Scientist: The target is subunit IIA of a PTS sugar transporter from a Verrucomicrobiota bacterium, possibly just one domain of it.

The target sequence is: MINTKTLESLRTAAFVNPLAAGSEIEAIERLLEELKTNPLVANLTELKRTIFERQKVDPPFLPMGVAFPHARTDSVRGIVVVVGISPQPIPFSVGSAKLVLLIGVPKKAVAEYLELTSFLARHLRGEKVLDRLMGTTNIEQFLAAFAP

The starting design, a 66-residue minibinder, is: MSEEERARRFENAALYAAAKGSPGDFTREEVEELYAEFSASDDEDVRLKAEAAYKLLMGEIDEAER

The predicted pose of the binder on its target:
């Protein structure tokens, strides 16, 4: 089971469904808009720069069609998460994504980073999990959909 | 390829393996060697990426050997 602190970070995530975007760049920019007023974001411009730098070379992408633009950066004071769902797959350089998980993690949050990445990788591989996630309309439903 | 980029690729491969439920072509010996190499780095971010990758890949290798 994911610990309470890491789960709390997911429970406060911004949620975008439908994510109306035709490209990787547009998708990430649309999700970053949800963070403009987030008090945990110390420097949105730096967060954007760091995420796009990671996307330029070997961007993280999971086999079931989940894009995972994330960065460890002190441009955030705590873990920030934005969930984007697109019924129409969005072209990314390494595949087409129906689900985009944008995550910023402060460098000091080492244990939380390890827990979050492991939780997401392991729980997204379940049969029909992506299908259930696609049908959710808020972050609470989204998190409940990981439970079979 | 820079050390930072190599560590990033190691972590990405590990995330992919965990999401797929298979260690792919990684052997235990290869993962231990990569982890040892990156653990010697002066760059904290490189060390953390390697730790994340190690835990994920060793988990999949252990499952595959069961």
């Amino acid at each position: 089971m994911i610990n309470t602190k890491t789960l709390e970070s997911l429970r406060t995530a911004a949620f975008v469904n439908p994510l109306a975007a035709g490209s990787e760049i547009e998708a990430i920019e649309r999700l970053l808009e949800e963070l403009k007023t987030n008090p945990l974001v110390a420097n949105l411009t730096e967060l954007k720069r760091t995420i796009f730098e990671r996307q330029k070379v070997d961007p993280p992408f999971l086999p079931m069609g989940v894009a995972f633009p994330h960065a460890r950066t002190d441009s955030v004071r705590g873990i920030v998460v934005v969930v984007g769902i697109s019924p129409q797959p969005i072209p990314f350089s390494v595949g087409s994504a129906k689900l985009v998980l944008l995550i910023g993690v402060p460098k000091k949050a080492v244990a939380e980073y390890l827990e979050l990445t492991s939780f997401l990788a392991r729980h997204l591989r379940g049969e029909k999990v992506l299908d259930r996630l696609m049908g959710t309309t808020n972050i609470e439903q989204f998190l409940a959909a990981f439970a079979p | 390829m820079s050390e930072e980029e190599r560590a990033r690729r190691f972590e990405n491969a590990a995330l992919y393996a965990a999401a797929k439920g298979s260690p792919g072509d990684f052997t235990r010996e290869e993962v231990e060697e990569l982890y040892a190499e990156f653990s010697a780095s002066d760059d904290e971010d490189v060390r953390l990426k390697a730790e994340a990758a190690y835990k994920l890949l060793m988990g999949e290798i252990d499952e595959a050997e069961r």

What is the site like?

Colleague: It spans a target loop running from Val57 to Met64, a helical face from Val110 to Arg125, and nearby Arg54 and Arg72. The binder meets it with its first and third helices. Every structure and outcome here is computed, so any statement about binding is an inference without a measurement behind it.

Scientist: Each mutant is compared with the parent, the best design so far. What does E51R do to the binder?

Colleague: It comes out level in the prediction, so the parent stays. Glu51, in the third helix, rests against the target's Leu114, while arginine only grazes Val110 and Leu114. Charge seems to matter little here.

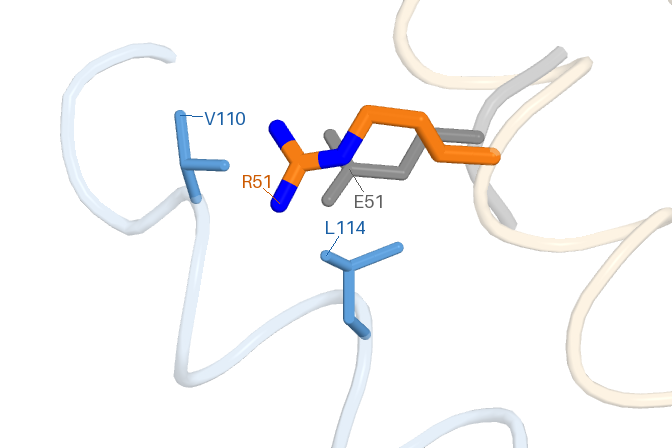
E51R near the target's Val110 and Leu114, with the old side chain gray, the new one orange and target residues blue. These views use one predicted model apiece and draw its polar contacts as dashes; the text goes by what most predictions agree on, which may be fewer bonds.

Scientist: What about G21K?

Colleague: That mutant comes out behind in the prediction. Gly21 sits in a binder loop, just brushing the target's Arg125. The lysine version cannot be placed reliably, so the cause is uncertain. The loop may need glycine's flexibility, or lysine may be repelled by the arginine.

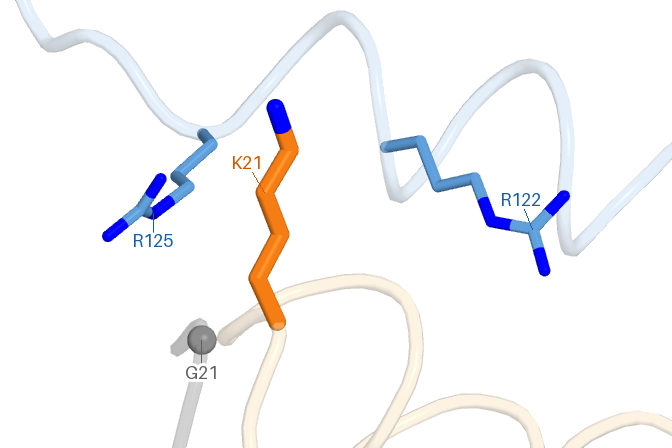
G21K with the target's Arg122 and Arg125.

Scientist: And Y16F, in the first helix?

Colleague: The prediction puts it behind. Tyr16 lies against the target's Pro63, and with phenylalanine the binder's position becomes uncertain. Only a hydroxyl is removed, and the contacts don't explain why that matters.

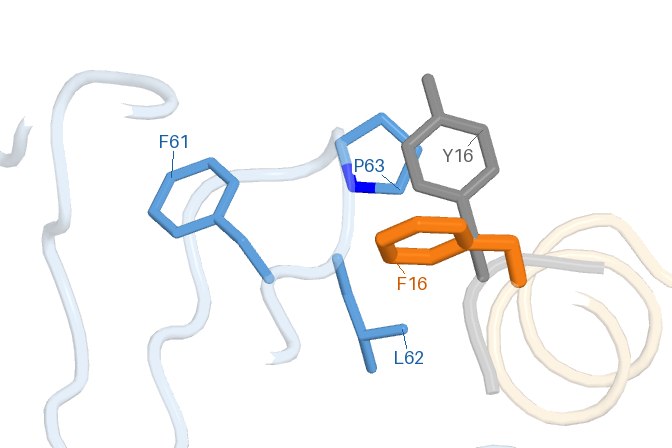
Y16F with the target's Phe61, Leu62 and Pro63.

Scientist: How does R8S fare?

Colleague: It comes out ahead in the prediction and becomes the parent. Arg8, in the first helix, leans on the target's Arg54 and hydrogen-bonds to the backbone of Val57. Serine only skims that area, while the binder's Ala19 and Lys20 gain contact with Met64 and Pro63, respectively. Removing a positive charge beside Arg54 may let the helix settle better.

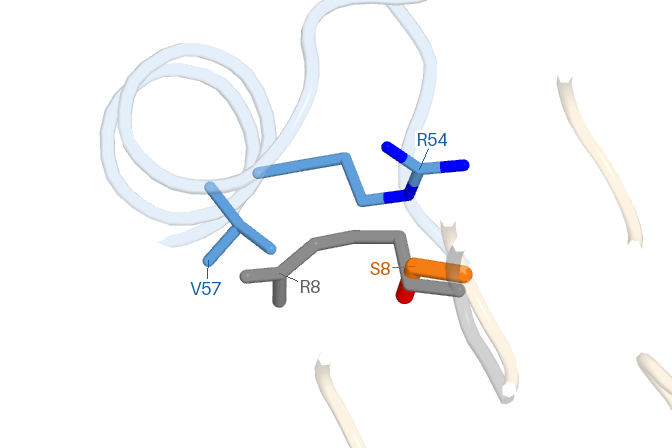
R8S with the target's Arg54 and Val57.

Scientist: What happens with Y16W?

Colleague: This one falls behind the new parent in the prediction. Tyr16 now touches both Leu62 and Pro63 on the target. Tryptophan keeps only Pro63, and the binder's Ala19 loses Met64. With phenylalanine also behind, this spot seems to suit tyrosine's particular shape and polarity.

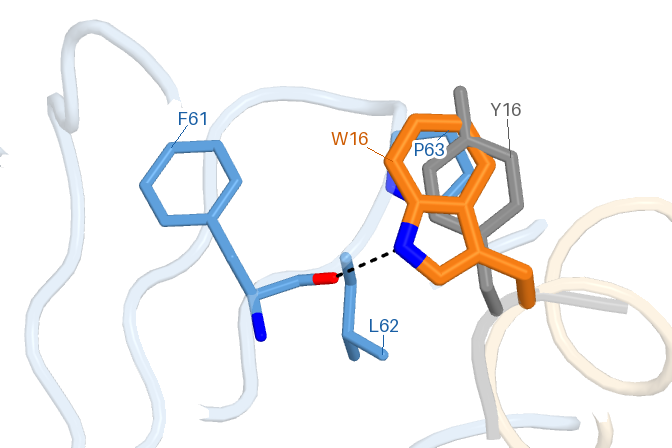
Y16W with the target's Phe61, Leu62 and Pro63.

Scientist: And A18L?

Colleague: It comes out far ahead in the prediction and is carried forward along with R8S. Ala18, late in the first helix, offers a backbone hydrogen bond to the target's Arg125. Leucine nestles against Ser118, Ala121 and Arg122, probably covering surface that a methyl group cannot reach. The third helix also rearranges its contacts, with Glu44 and Asp45 forming salt bridges to the target's Lys107.

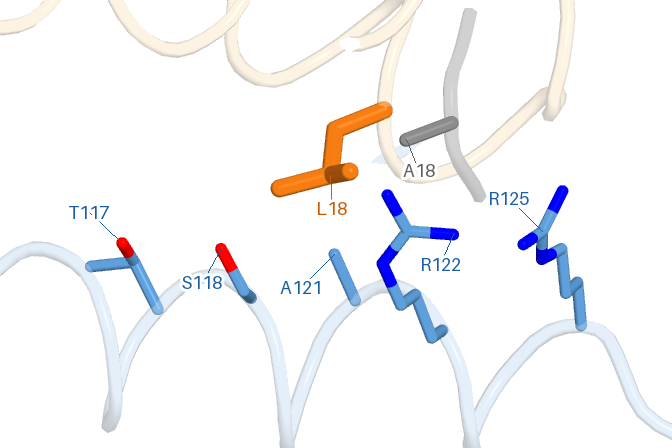
A18L with the target's Ser118, Ala121, Arg122 and Arg125.

Scientist: What does L15N do?

Colleague: The mutant lands far behind in the prediction. Leu15, in the middle of the first helix, presses against the target's Phe68 and Thr117. Asparagine makes only glancing contact with Leu62, Phe68 and Tyr113. A polar amide is probably a poor substitute in such hydrophobic surroundings.

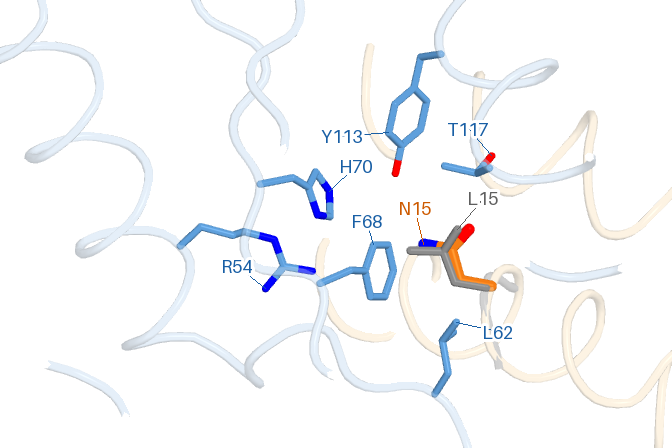
L15N with the target's Leu62, Phe68, Tyr113 and Thr117.

Scientist: How about R9Y?

Colleague: In the prediction it trails the parent by a wide margin. Arg9, in the first helix, lies against the target's Asp58 and forms a salt bridge with it. The tyrosine mutant has no dependable placement, so losing that charge pair is a plausible but unconfirmed cause.

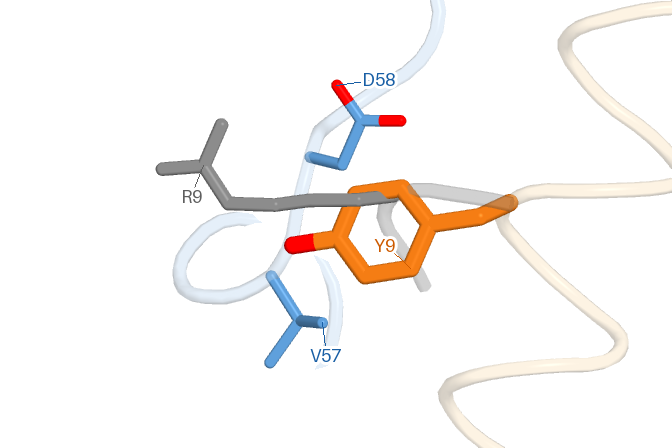
R9Y with the target's Val57 and Asp58.

Scientist: And A19F?

Colleague: The prediction has it about even, and the parent is kept. Ala19 touches the target's Leu62 and Pro63. Phenylalanine reaches Leu62, Met64, Leu124 and Arg125, but the binder's Leu15 loses Phe68 and Thr117, and Tyr16 loses Pro63. The gains and losses appear to cancel.

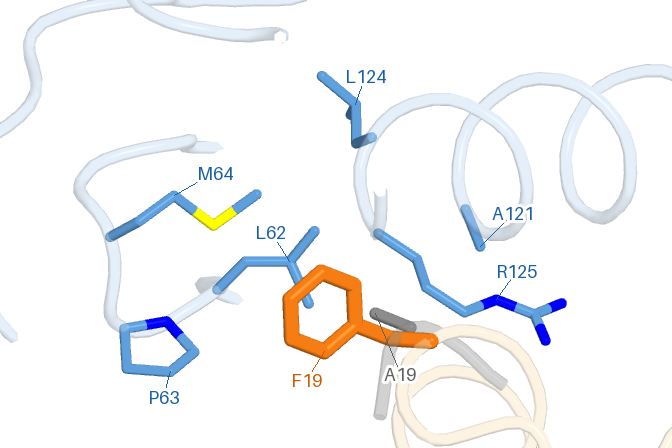
A19F with the target's Leu62, Pro63, Met64, Leu124 and Arg125.

Scientist: What about A52L, in the third helix?

Colleague: It comes out far behind in the prediction. Ala52 sits against the target's Tyr113. Leucine adds Leu114, but the binder's Glu11 stops leaning on Tyr113 and Glu44 loses its salt bridge to Lys107. The extra bulk may wedge the surfaces apart.

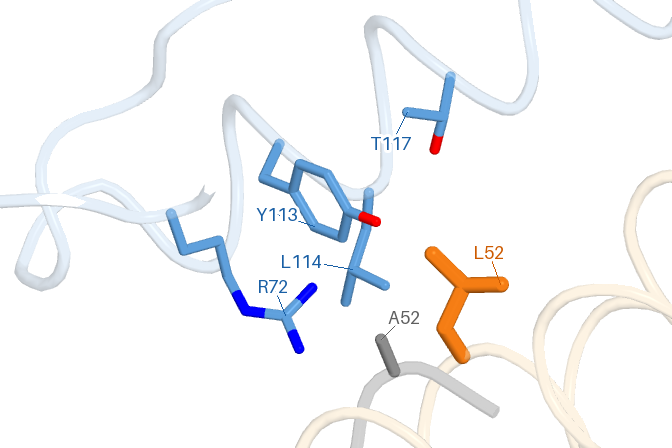
A52L with the target's Tyr113 and Leu114.

Scientist: How does L48E turn out?

Colleague: Far behind, according to the prediction. Leu48, in the third helix, lies along the target's Arg72 and Lys107, and its backbone hydrogen-bonds to Arg72. Glutamate pairs with neither and touches Val110 instead, while the binder's Leu15 loses Phe68. Those positive residues seem to be serving as nonpolar surface, through their long carbon chains.

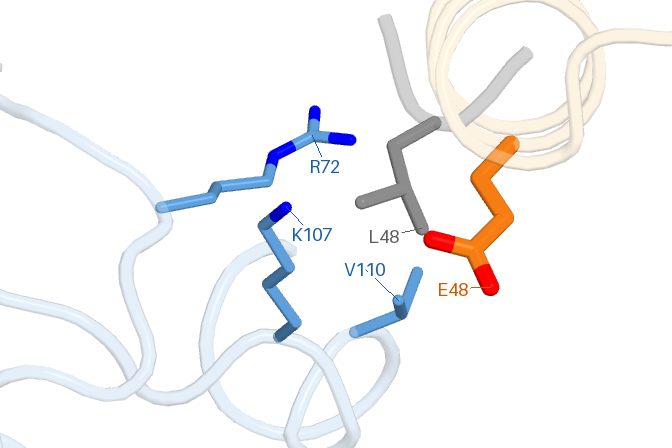
L48E with the target's Arg72, Lys107 and Val110.

Scientist: And E11D, in the first helix?

Colleague: The prediction leaves this mutant far behind. Glu11 forms a salt bridge with the target's Arg54, and both touches and hydrogen-bonds to Tyr113. Aspartate keeps the bridge but loses Tyr113, suggesting that reach to the target helix matters beyond charge. Aspartate is also less favorable in a helix.

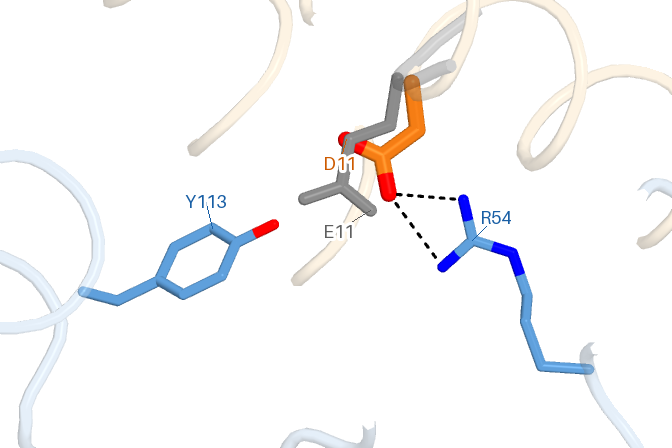
E11D with the target's Arg54 and Tyr113.

Scientist: What does K20R change?

Colleague: It roughly ties in the prediction and is not adopted. Lys20, at the end of the first helix, rests on the target's Pro63, whereas arginine just brushes Arg125. That proline contact appears dispensable.

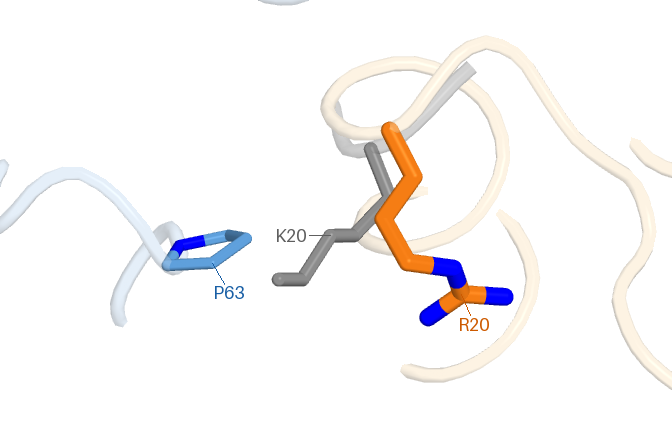
K20R with the target's Pro63.

Scientist: And A52E?

Colleague: It finishes far behind in the prediction. Glutamate keeps alanine's contact with the target's Tyr113, adds Leu114 and forms a salt bridge with Arg72. However, the binder's Glu11 loses Tyr113 and Leu15 loses Thr117. Both larger residues tried here disturb the first helix's contacts, which points to a lack of room.

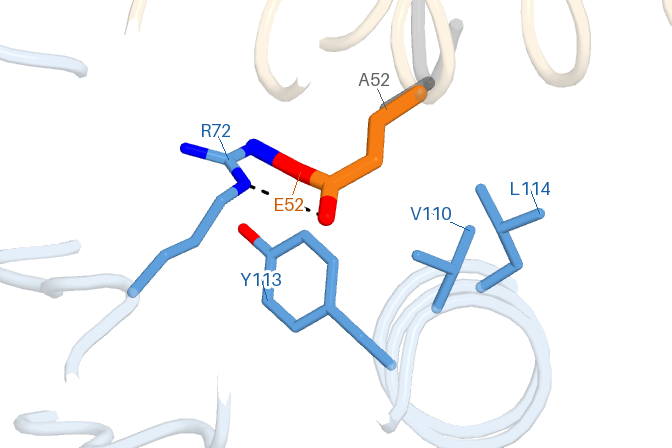
A52E with the target's Arg72, Tyr113 and Leu114.

Scientist: What happens with E11Y?

Colleague: It comes out ahead in the prediction and becomes the parent. Glutamate's links to the target's Arg54 and Tyr113 go, and the binder shifts. Tyrosine lies against Leu114 and hydrogen-bonds to Thr117 and to the backbone of Leu114 and Ser118. The binder's Leu15 trades Phe68 for Ser118, and Ala19 regains Met64. As the aspartate result hints, engaging the target helix may matter more than the salt bridge, though the shift complicates that reading.

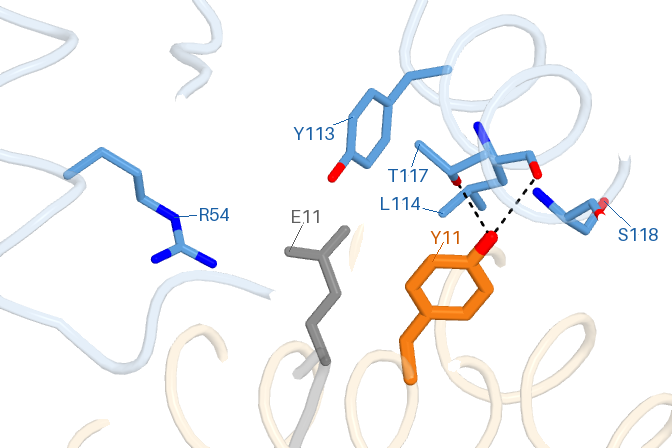
E11Y with the target's Arg54, Tyr113, Leu114, Thr117 and Ser118.

Scientist: And N12H, its neighbor?

Colleague: The prediction shows little difference, so asparagine stays. Asn12 hydrogen-bonds to the side chain and backbone of the target's Asp58 and touches Pro60. Histidine still engages both residues and adds Phe68 and Tyr113, but the binder's Arg9 loses its salt bridge to Asp58, perhaps offsetting the gain.

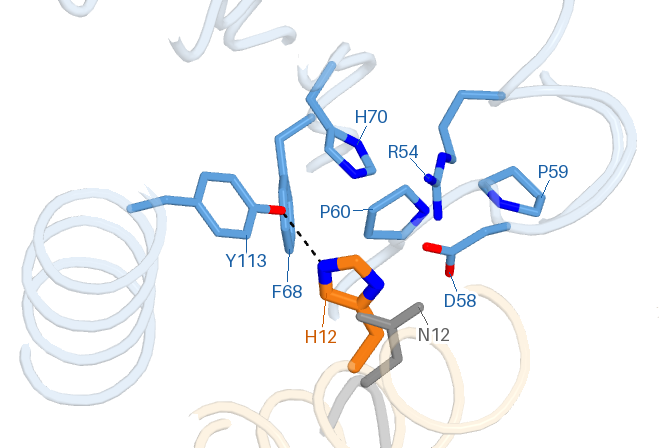
N12H with the target's Asp58, Pro60, Phe68 and Tyr113.

Scientist: Which design is best overall?

Colleague: The one carrying R8S, A18L and E11Y. It comes out far ahead of the starting design in the prediction, with a confidently modelled interface.

Its sequence is: MSEEERASRFYNAALYALAKGSPGDFTREEVEELYAEFSASDDEDVRLKAEAAYKLLMGEIDEAER

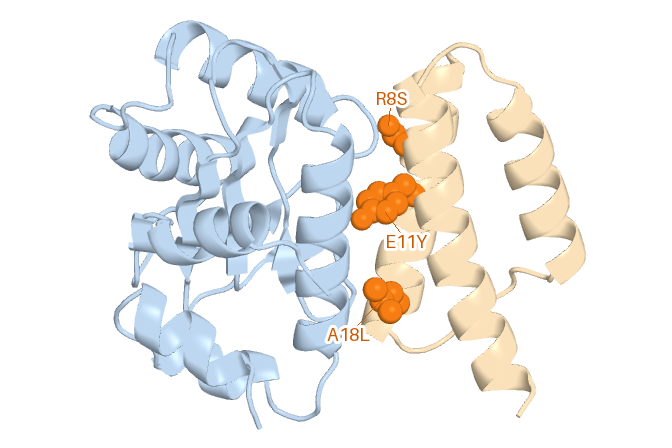
The final complex, with the target pale blue, the binder pale orange and side chains that differ from the start as orange spheres.

Scientist: So what does this target want from a binder?

Colleague: The predictions favor a first helix that engages both the target's loop and its helical face. Toward the loop, they favor a positive Arg9 and a hydrogen-bonding residue at position 12 for the target's Asp58, plus Tyr16 against Leu62 and Pro63. Toward the helical face, they favor Tyr11 for its ring and hydrogen bonds, and hydrophobic Leu15 and Leu18 along the target's Thr117 to Arg122. Serine is preferred to arginine at binder position 8, and glycine to lysine at 21.

In the third helix, the predictions favor a small Ala52 and a nonpolar Leu48, although both are tested only before the binder shifts. Its Asp45 and Glu60 pair with the target's Arg72 and Arg125 in the final model. Binder positions 19, 20 and 51 tolerate the substitutions tried.

The changes to avoid are polar residues at 15 or 48, bulk at 52, a shorter acid at 11, and the aromatic swaps tried at 9 and 16. Added contacts seem to help only when the rest of the interface still fits.